# Designing a minibinder for a Bacteroides deaminase-reductase domain protein

The target was a bifunctional deaminase-reductase domain protein from Bacteroides.

Target sequence: MRKLTLYISISLDGYIAEINGGLEWLENFPNPKETDYGYQEFYEKVDTLIMGGKTYRHILDMCDKWPYPEKNTYIISHQPIESNKRGIHYLGENWLEEIKFIKDQKGQDIWLVGGGEIASEMLNAGLIDTMIITEFPVLLGNGIPLYNPPFKKSQWSILRGRYYINGVTQTEYGLKKE

Starting minibinder: MKKKEKKKERKKRRKRIKALFRRLFSALNRLWDKAENAGGKSRKKLRRMLFLVRPMLVNYLWAEERLE

In silico complex, binder last:
């Protein structure tokens, strides 16, 4: 069964961004070894992306070129979104069942690119198998939280952890099945 | 009162942040094209730079959804 993985960075106090959307705490964090915290290795294990319609539109608005050209991409939206690209597929009302079907197919890992709304629904459905969380040793004091309640309580095992010389830690969590 | 000024300041800061990331990704896309046409050590260096920056797009996208 293909693993569906959430991959994102957080502050020590659990925020993905400052309250105004600022990311200077990530951008300016000292990285003298120029590590990508394993991102390339992760990206190369993925052949499929899943994202919400808002996330898709923000990528189109932000990037002149599609940033993930080699990946099959599934867009979850209430309304059809015009697609002019190969490998981009549309998921409608039955997207939860369609993702279960995709997970049962042959393939590499699946990356949940975003956003928080569909992540909450996937947490509720037990569809996220793995979370790779890169934690920066910065207290933001306030910000935009990673998790968007409500969702069902769940337990997670540590599959692996890594400490970087600059103080960043990365933990891979696996969903505990009952 | 001062609430209006803070709200206006927040909007201006958000516009600046969005413009910064748009410029960053445009530059990275050009570097990516160069890396595909480059060889050896130049390709490796350019790809490394891309992989250092691309993960921040994820945080940006999640934040934009929440702020929308």

All structures and binding effects here are model predictions, not experimental measurements.

## The first helix and the binder's tail

The first candidate carried K18R and E68S. The binder's Lys18, in its first helix, had formed a salt bridge with the target's Asp61, and its terminal Glu68 had hydrogen-bonded to the target's His58. Predicted affinity was essentially unchanged, so the starting design remained the running best. Arginine kept the bridge, while serine only grazed the target.

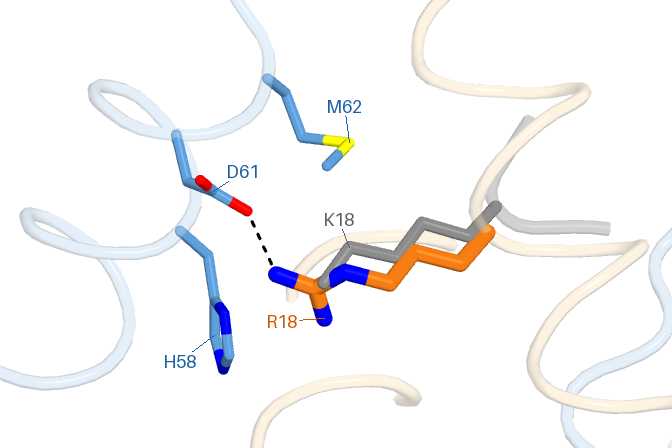
K18R near the target's His58, Asp61 and Met62, with the old side chain gray, the new one orange and target residues blue. Each close-up shows one of several predicted models, with close polar atoms joined by dashes; the text counts only contacts that most of the models share.

F25W and M56L replaced a phenylalanine resting on the target's Cys63 and a second-helix methionine against its Leu26 and Glu27. This candidate was predicted to bind better and became the running best. Leucine kept methionine's partners, while tryptophan added the target's Pro67 and a hydrogen bond to its Lys65 backbone. The larger ring and its NH plausibly helped, though neither substitution was tried alone.

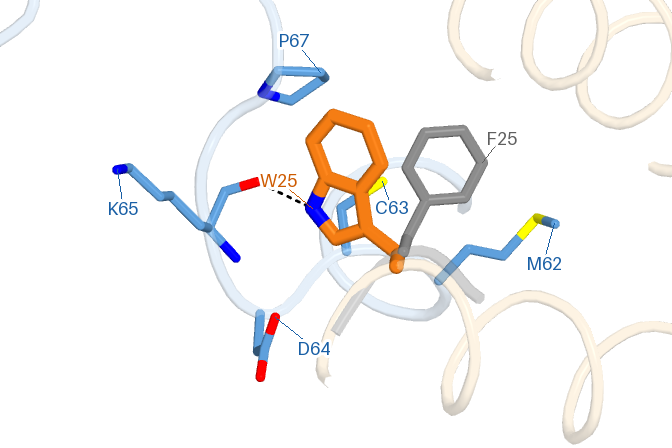
F25W beside target residues Met62 through Lys65 and Pro67.

## The second helix and the pocket around it

S26Y, L61T and W62Y came next. Ser26 had hydrogen-bonded to the target's Asp64, and Leu61 had touched its Thr55, His58 and Ile59. Trp62 had filled a target pocket lined by Leu6, Ile8, Ile16, Gly114 through Gly116, Ala119 and Leu146. Predicted affinity was lower. Tyr26 lost the hydrogen bond, Thr61 kept only His58, and Tyr62 missed Leu6 and Ala119, perhaps leaving the pocket underfilled.

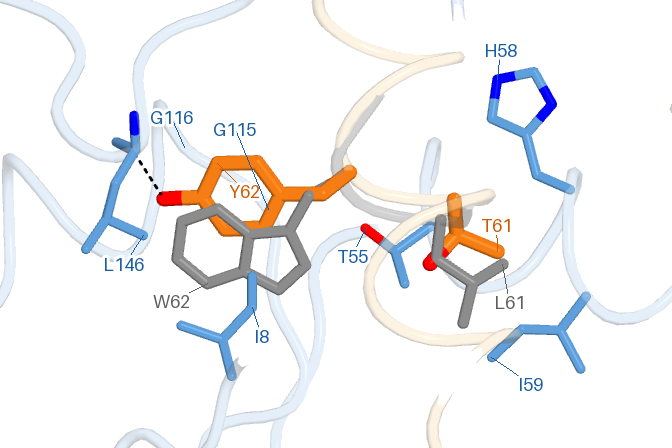
W62Y and L61T among target residues including Ile8, His58, Ile59 and Leu146.

R14L, I17V and R66Y altered two marginal first-helix contacts and an arginine that lay against the target's Ile144 and Asn148, bonding to its Pro145 backbone. The result was a predicted loss. Leu14 reached the target's Gly21, Val17 had no stable partner, and Tyr66 touched Ile144 and Pro145 without the hydrogen bond, one possible cost.

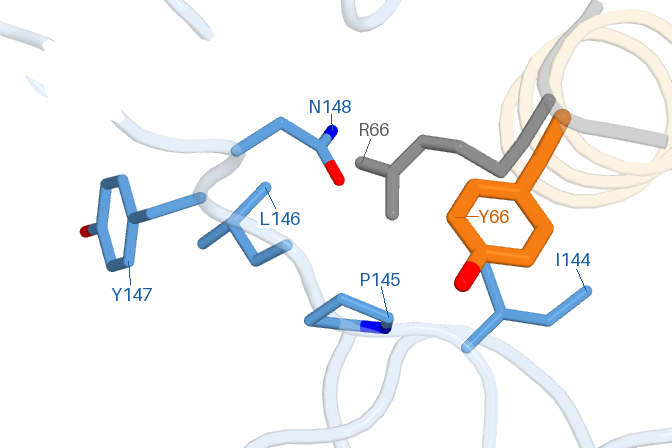
R66Y along the target's Ile144 through Asn148.

W25Y and N59P replaced the new tryptophan on the target's Cys63 and Pro67, and an asparagine hydrogen-bonded to its Ser9 and Ile16 backbones. Predicted affinity fell sharply. Tyr25 retained only Cys63, and Pro59 touched only the target's Leu23. Proline cannot donate hydrogen bonds and probably also strained the helix.

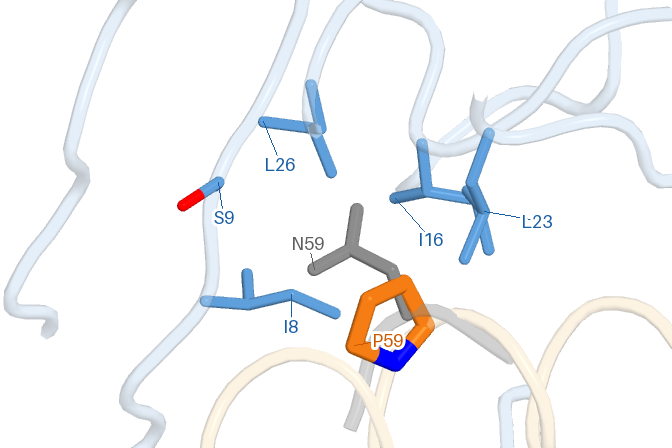
N59P near the target's Ile8, Ser9, Ile16, Leu23 and Leu26.

W62F and E68D changed the pocket tryptophan, which also bonded to the target's Val113 backbone, and the tail glutamate, by now touching its Lys54, Arg57 and His58. The pair was computed to be unfavorable. Phenylalanine kept the pocket neighbors with a smaller ring and no hydrogen bond. Aspartate lost steady contact, probably being too short to salt-bridge with Arg57.

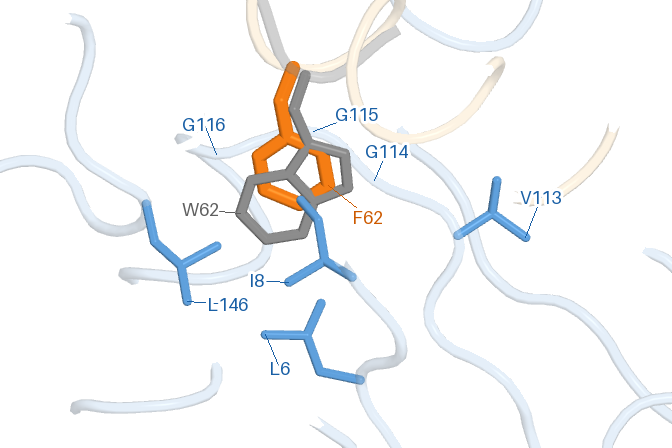
W62F among target residues including Leu6, Ile8, Val113 and Leu146.

R54M and N59Q replaced an arginine that met the target's Tyr39 and Pro67 backbone, and the asparagine bonded to its Ser9 and Ile16. A predicted gain made this the running best. Methionine nestled among the target's Tyr39, Tyr43 and Tyr68, an aromatic patch likely suited to a flexible, nonpolar chain. Glutamine preserved the backbone bonds and added packing against Ser9. Either could have contributed.

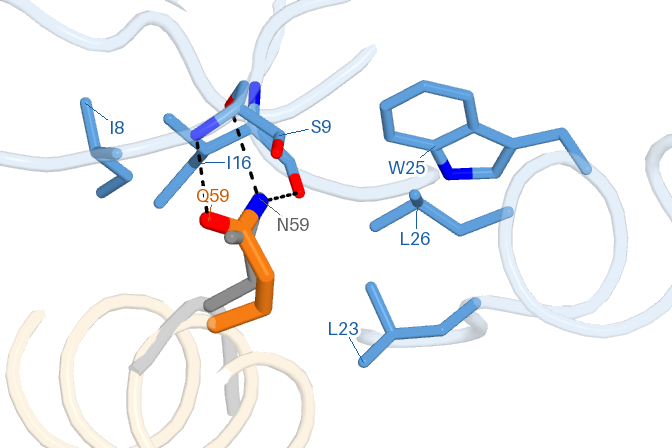
N59Q beside target residues including Ile8, Ser9, Ile16 and Leu26.

L52Q and L57R changed leucines lying against the target's Asp36 and its Met62, Cys63 and Pro67, respectively. This candidate was predicted to bind far worse. Gln52 bonded to the target's Glu34 backbone and Arg57 to its Tyr68, but the binder's Phe21 lost Met62. Putting a charge into that nonpolar patch probably outweighed the new bonds.

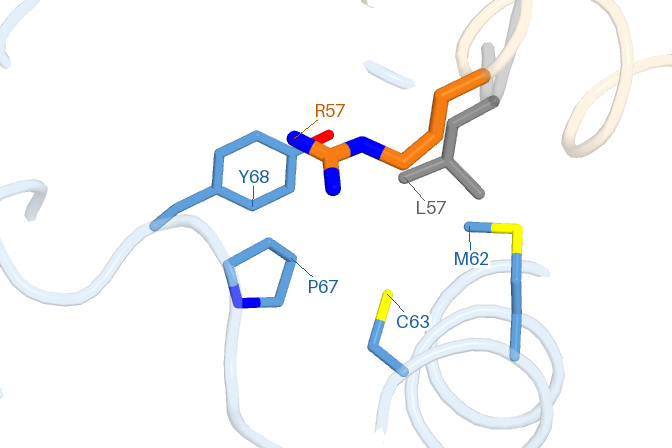
L57R against the target's Met62, Cys63, Pro67 and Tyr68.

## The face around the target's His58

E64Q and E68Q neutralized two glutamates, the first touching the target's His58 and the second its Lys54, Arg57 and His58. Predicted affinity was lower. Gln64 kept its contact but Gln68 had none that lasted, suggesting that this basic patch preferred a negative charge at the tail.

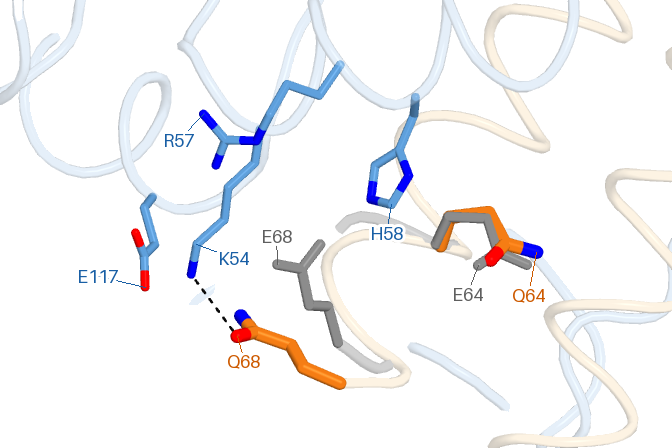
E68Q and E64Q near the target's Lys54, Arg57, His58 and Glu117.

R13F, L61A and E65S followed. Arg13 had brushed the target's Asn20, and Leu61 had touched its Thr55, His58 and Ile59. Glu65 had bonded to the target's Gly116 and Glu117 backbones, close to Glu117's negative charge. The combination was computed to be favorable and became the running best. Phe13 settled on Asn20, Ala61 kept Ile59, and Ser65 touched the target's Lys54. Relief of charge repulsion may have helped, although the substitutions were not separated. The binder's Trp62 lost its backbone hydrogen bond, which therefore seemed dispensable.

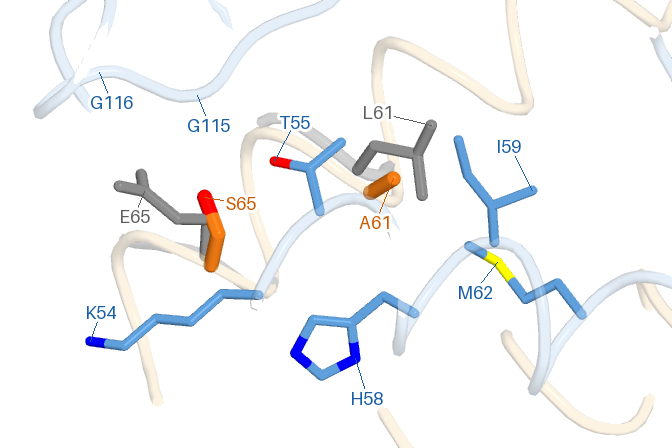
E65S and L61A near target residues including Lys54, His58, Ile59 and Gly116.

W25R, V58S and E68D changed the tryptophan on the target's Cys63 and Pro67, a valine on its Trp111 and Val113, and the glutamate paired with its Arg57. A large predicted loss followed. The binder's Arg25 found no stable partner, Ser58 kept only Trp111, and Asp68 barely reached the target. Losing nonpolar packing along with the salt bridge likely explained it.

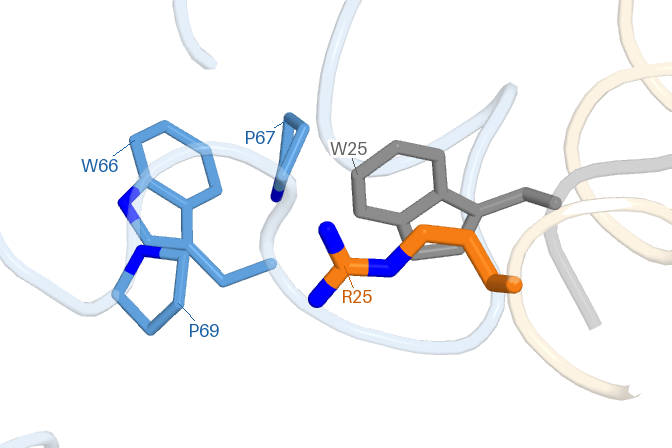
W25R near the target's Trp66, Pro67 and Pro69, with the old binder overlaid on the new pose.

R47L and E68L replaced residues that salt-bridged with the target's Glu44 and Arg57, respectively. Predicted affinity dropped. Leu47 only skimmed the target's Gln40, and Leu68 made no steady contact, so these charged sites apparently offered leucine little.

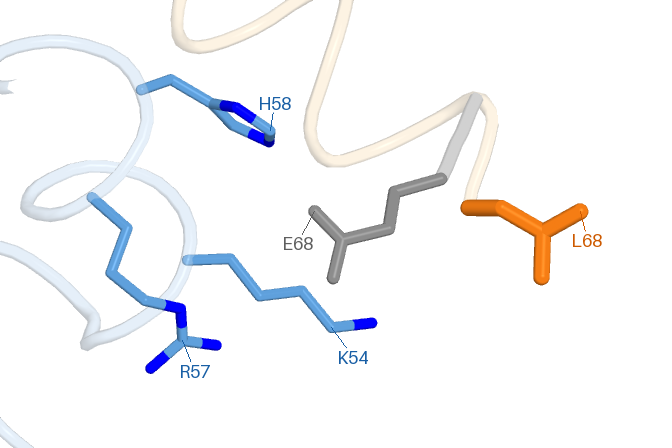
E68L beside the target's Lys54, Arg57 and His58.

L20R changed a first-helix leucine without a steady partner, while E68L again removed the glutamate paired with the target's Arg57. This was computed to be unfavorable. Arg20 gained a salt bridge to the target's Glu27, seemingly too little to offset a tail that now hardly touched.

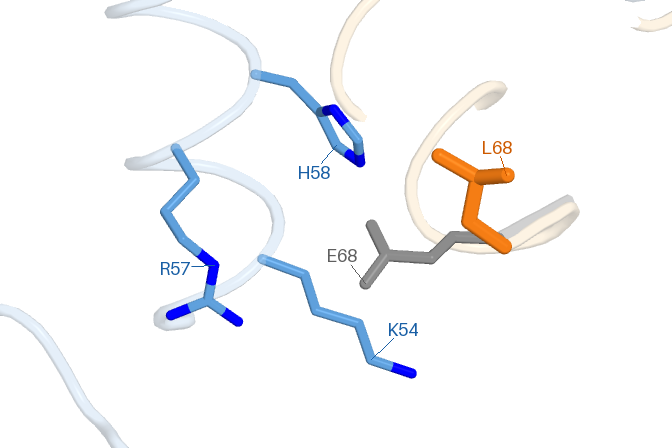
E68L with target residues Lys54, Arg57 and His58.

Y60F and E64A changed a tyrosine that touched the target's Leu23 and Met62 and bonded to its Glu27, plus the glutamate on its His58. Predicted affinity held steady, and the running best stayed. Phe60 kept only Met62 and Ala64 kept His58, suggesting that neither the hydroxyl nor the charge was essential.

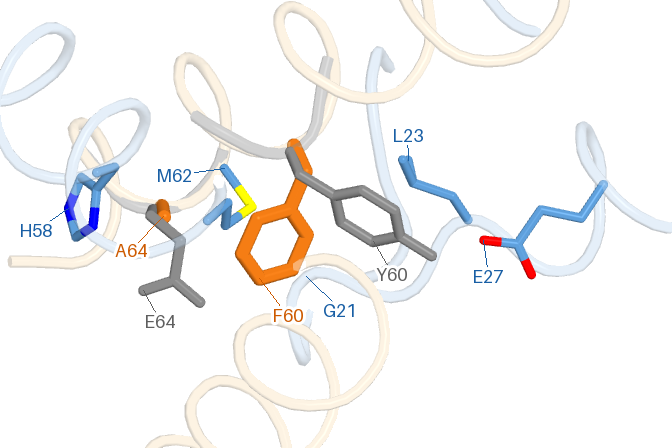
Y60F and E64A near the target's Gly21, Leu23, Glu27, His58 and Met62.

## Nonpolar contacts along the second helix

L52I and V58A altered residues touching the target's Glu34 and Asp36, and its Trp111 and Val113, respectively. The candidate was predicted to bind about equally well and was not kept. Ile52 met the target's Thr35 and Asp36, while Ala58 retained Trp111 and gained a backbone bond to the target's Tyr68. These exchanges may have balanced out.

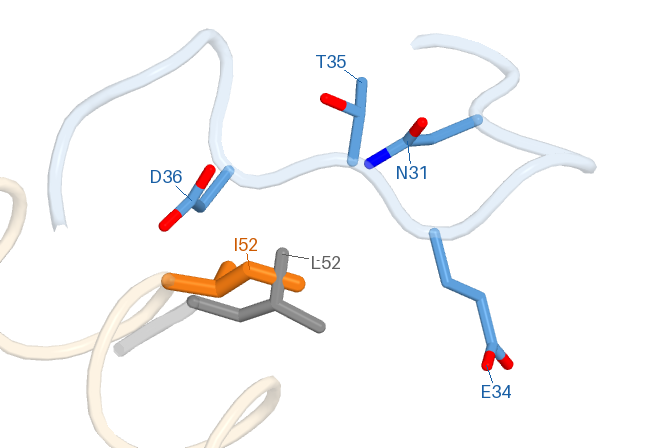
L52I beside the target's Asn31, Glu34, Thr35 and Asp36.

S26K, L57I and E64P replaced the serine bonded to the target's Asp64, the leucine on its Ile59, Met62, Cys63 and Pro67, and the glutamate on its His58. Predicted affinity was lower. Lys26 merely touched Asp64, Ile57 lost Met62, and Pro64 made a backbone bond to the target's Glu117. The binder's Lys18 also lost its salt bridge, perhaps because proline shifted the fit.

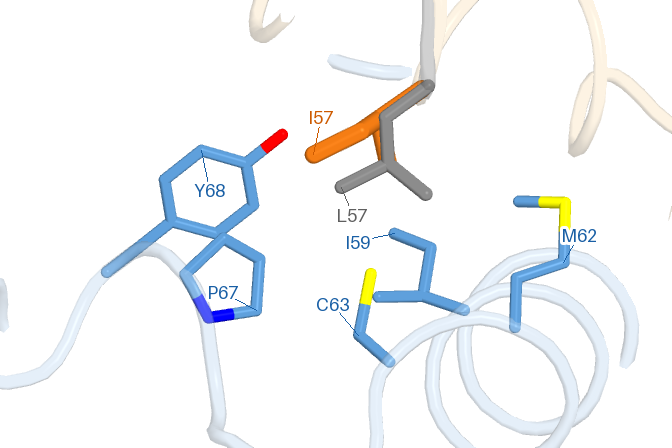
L57I among the target's Ile59, Met62, Cys63, Pro67 and Tyr68.

F51Y, W62Q and E68L changed a phenylalanine on the target's Tyr39, Gln40 and Tyr43, the pocket tryptophan, and the glutamate paired with its Arg57. The outcome was a predicted loss. Tyr51 lost Tyr43, and Leu68 only grazed the target's Lys54. Gln62 bonded to the target's Val113 backbone but left much of the pocket untouched, again suggesting that bulk mattered more there.

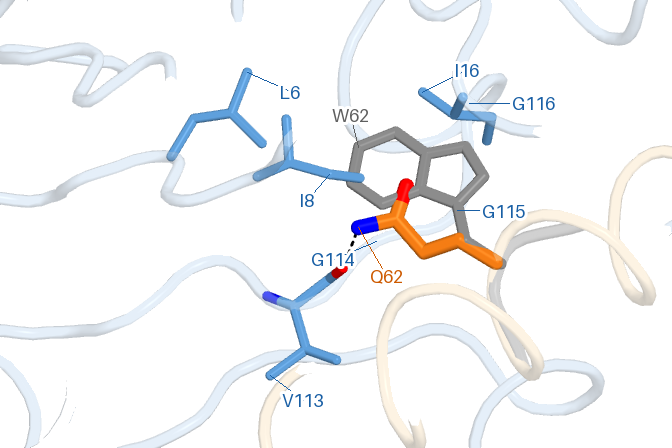
W62Q near the target's Leu6, Ile8, Ile16 and Val113 through Gly116.

## What the predictions favor

The overall best carried R13F, F25W, R54M, M56L, N59Q, L61A and E65S, and was predicted to bind far better than the starting design.

Final minibinder: MKKKEKKKERKKFRKRIKALFRRLWSALNRLWDKAENAGGKSRKKLRRMLFLVMPLLVQYAWAESRLE

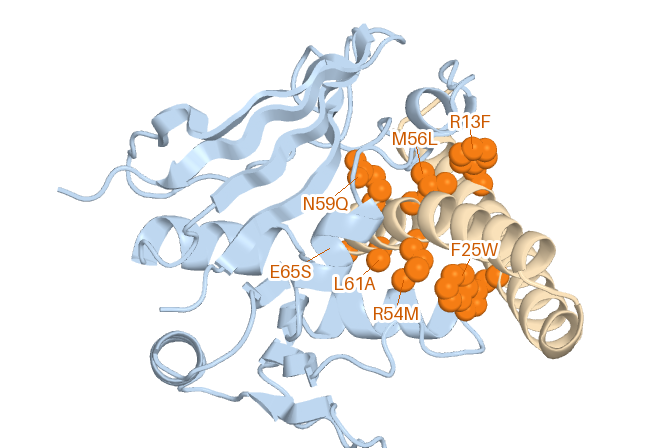
The final complex, with the target pale blue, the binder pale orange and side chains that differ from the start as orange spheres.

Because substitutions always came in groups, preferences at single positions are inferences. The predictions favor tryptophan at binder position 62, filling the target's Leu6, Ile8 and glycine-lined pocket, and at 25, covering its Cys63 and Pro67. They favor leucine at binder position 57 beside the target's Met62, methionine at 54 among its tyrosines, and an amide at 59 to bond with its Ser9 and Ile16 backbones.

Toward the binder's tail, they favor a small neutral residue at 65, near the target's Glu117, and glutamate at 68, long enough to reach its Arg57. Modest changes at binder positions 52, 58, 60 and 64 appeared tolerable. The predictions argue against proline in the second helix, smaller side chains at 62, positive charge at 25 or 57, and trading the salt bridges at 47 and 68 for leucine.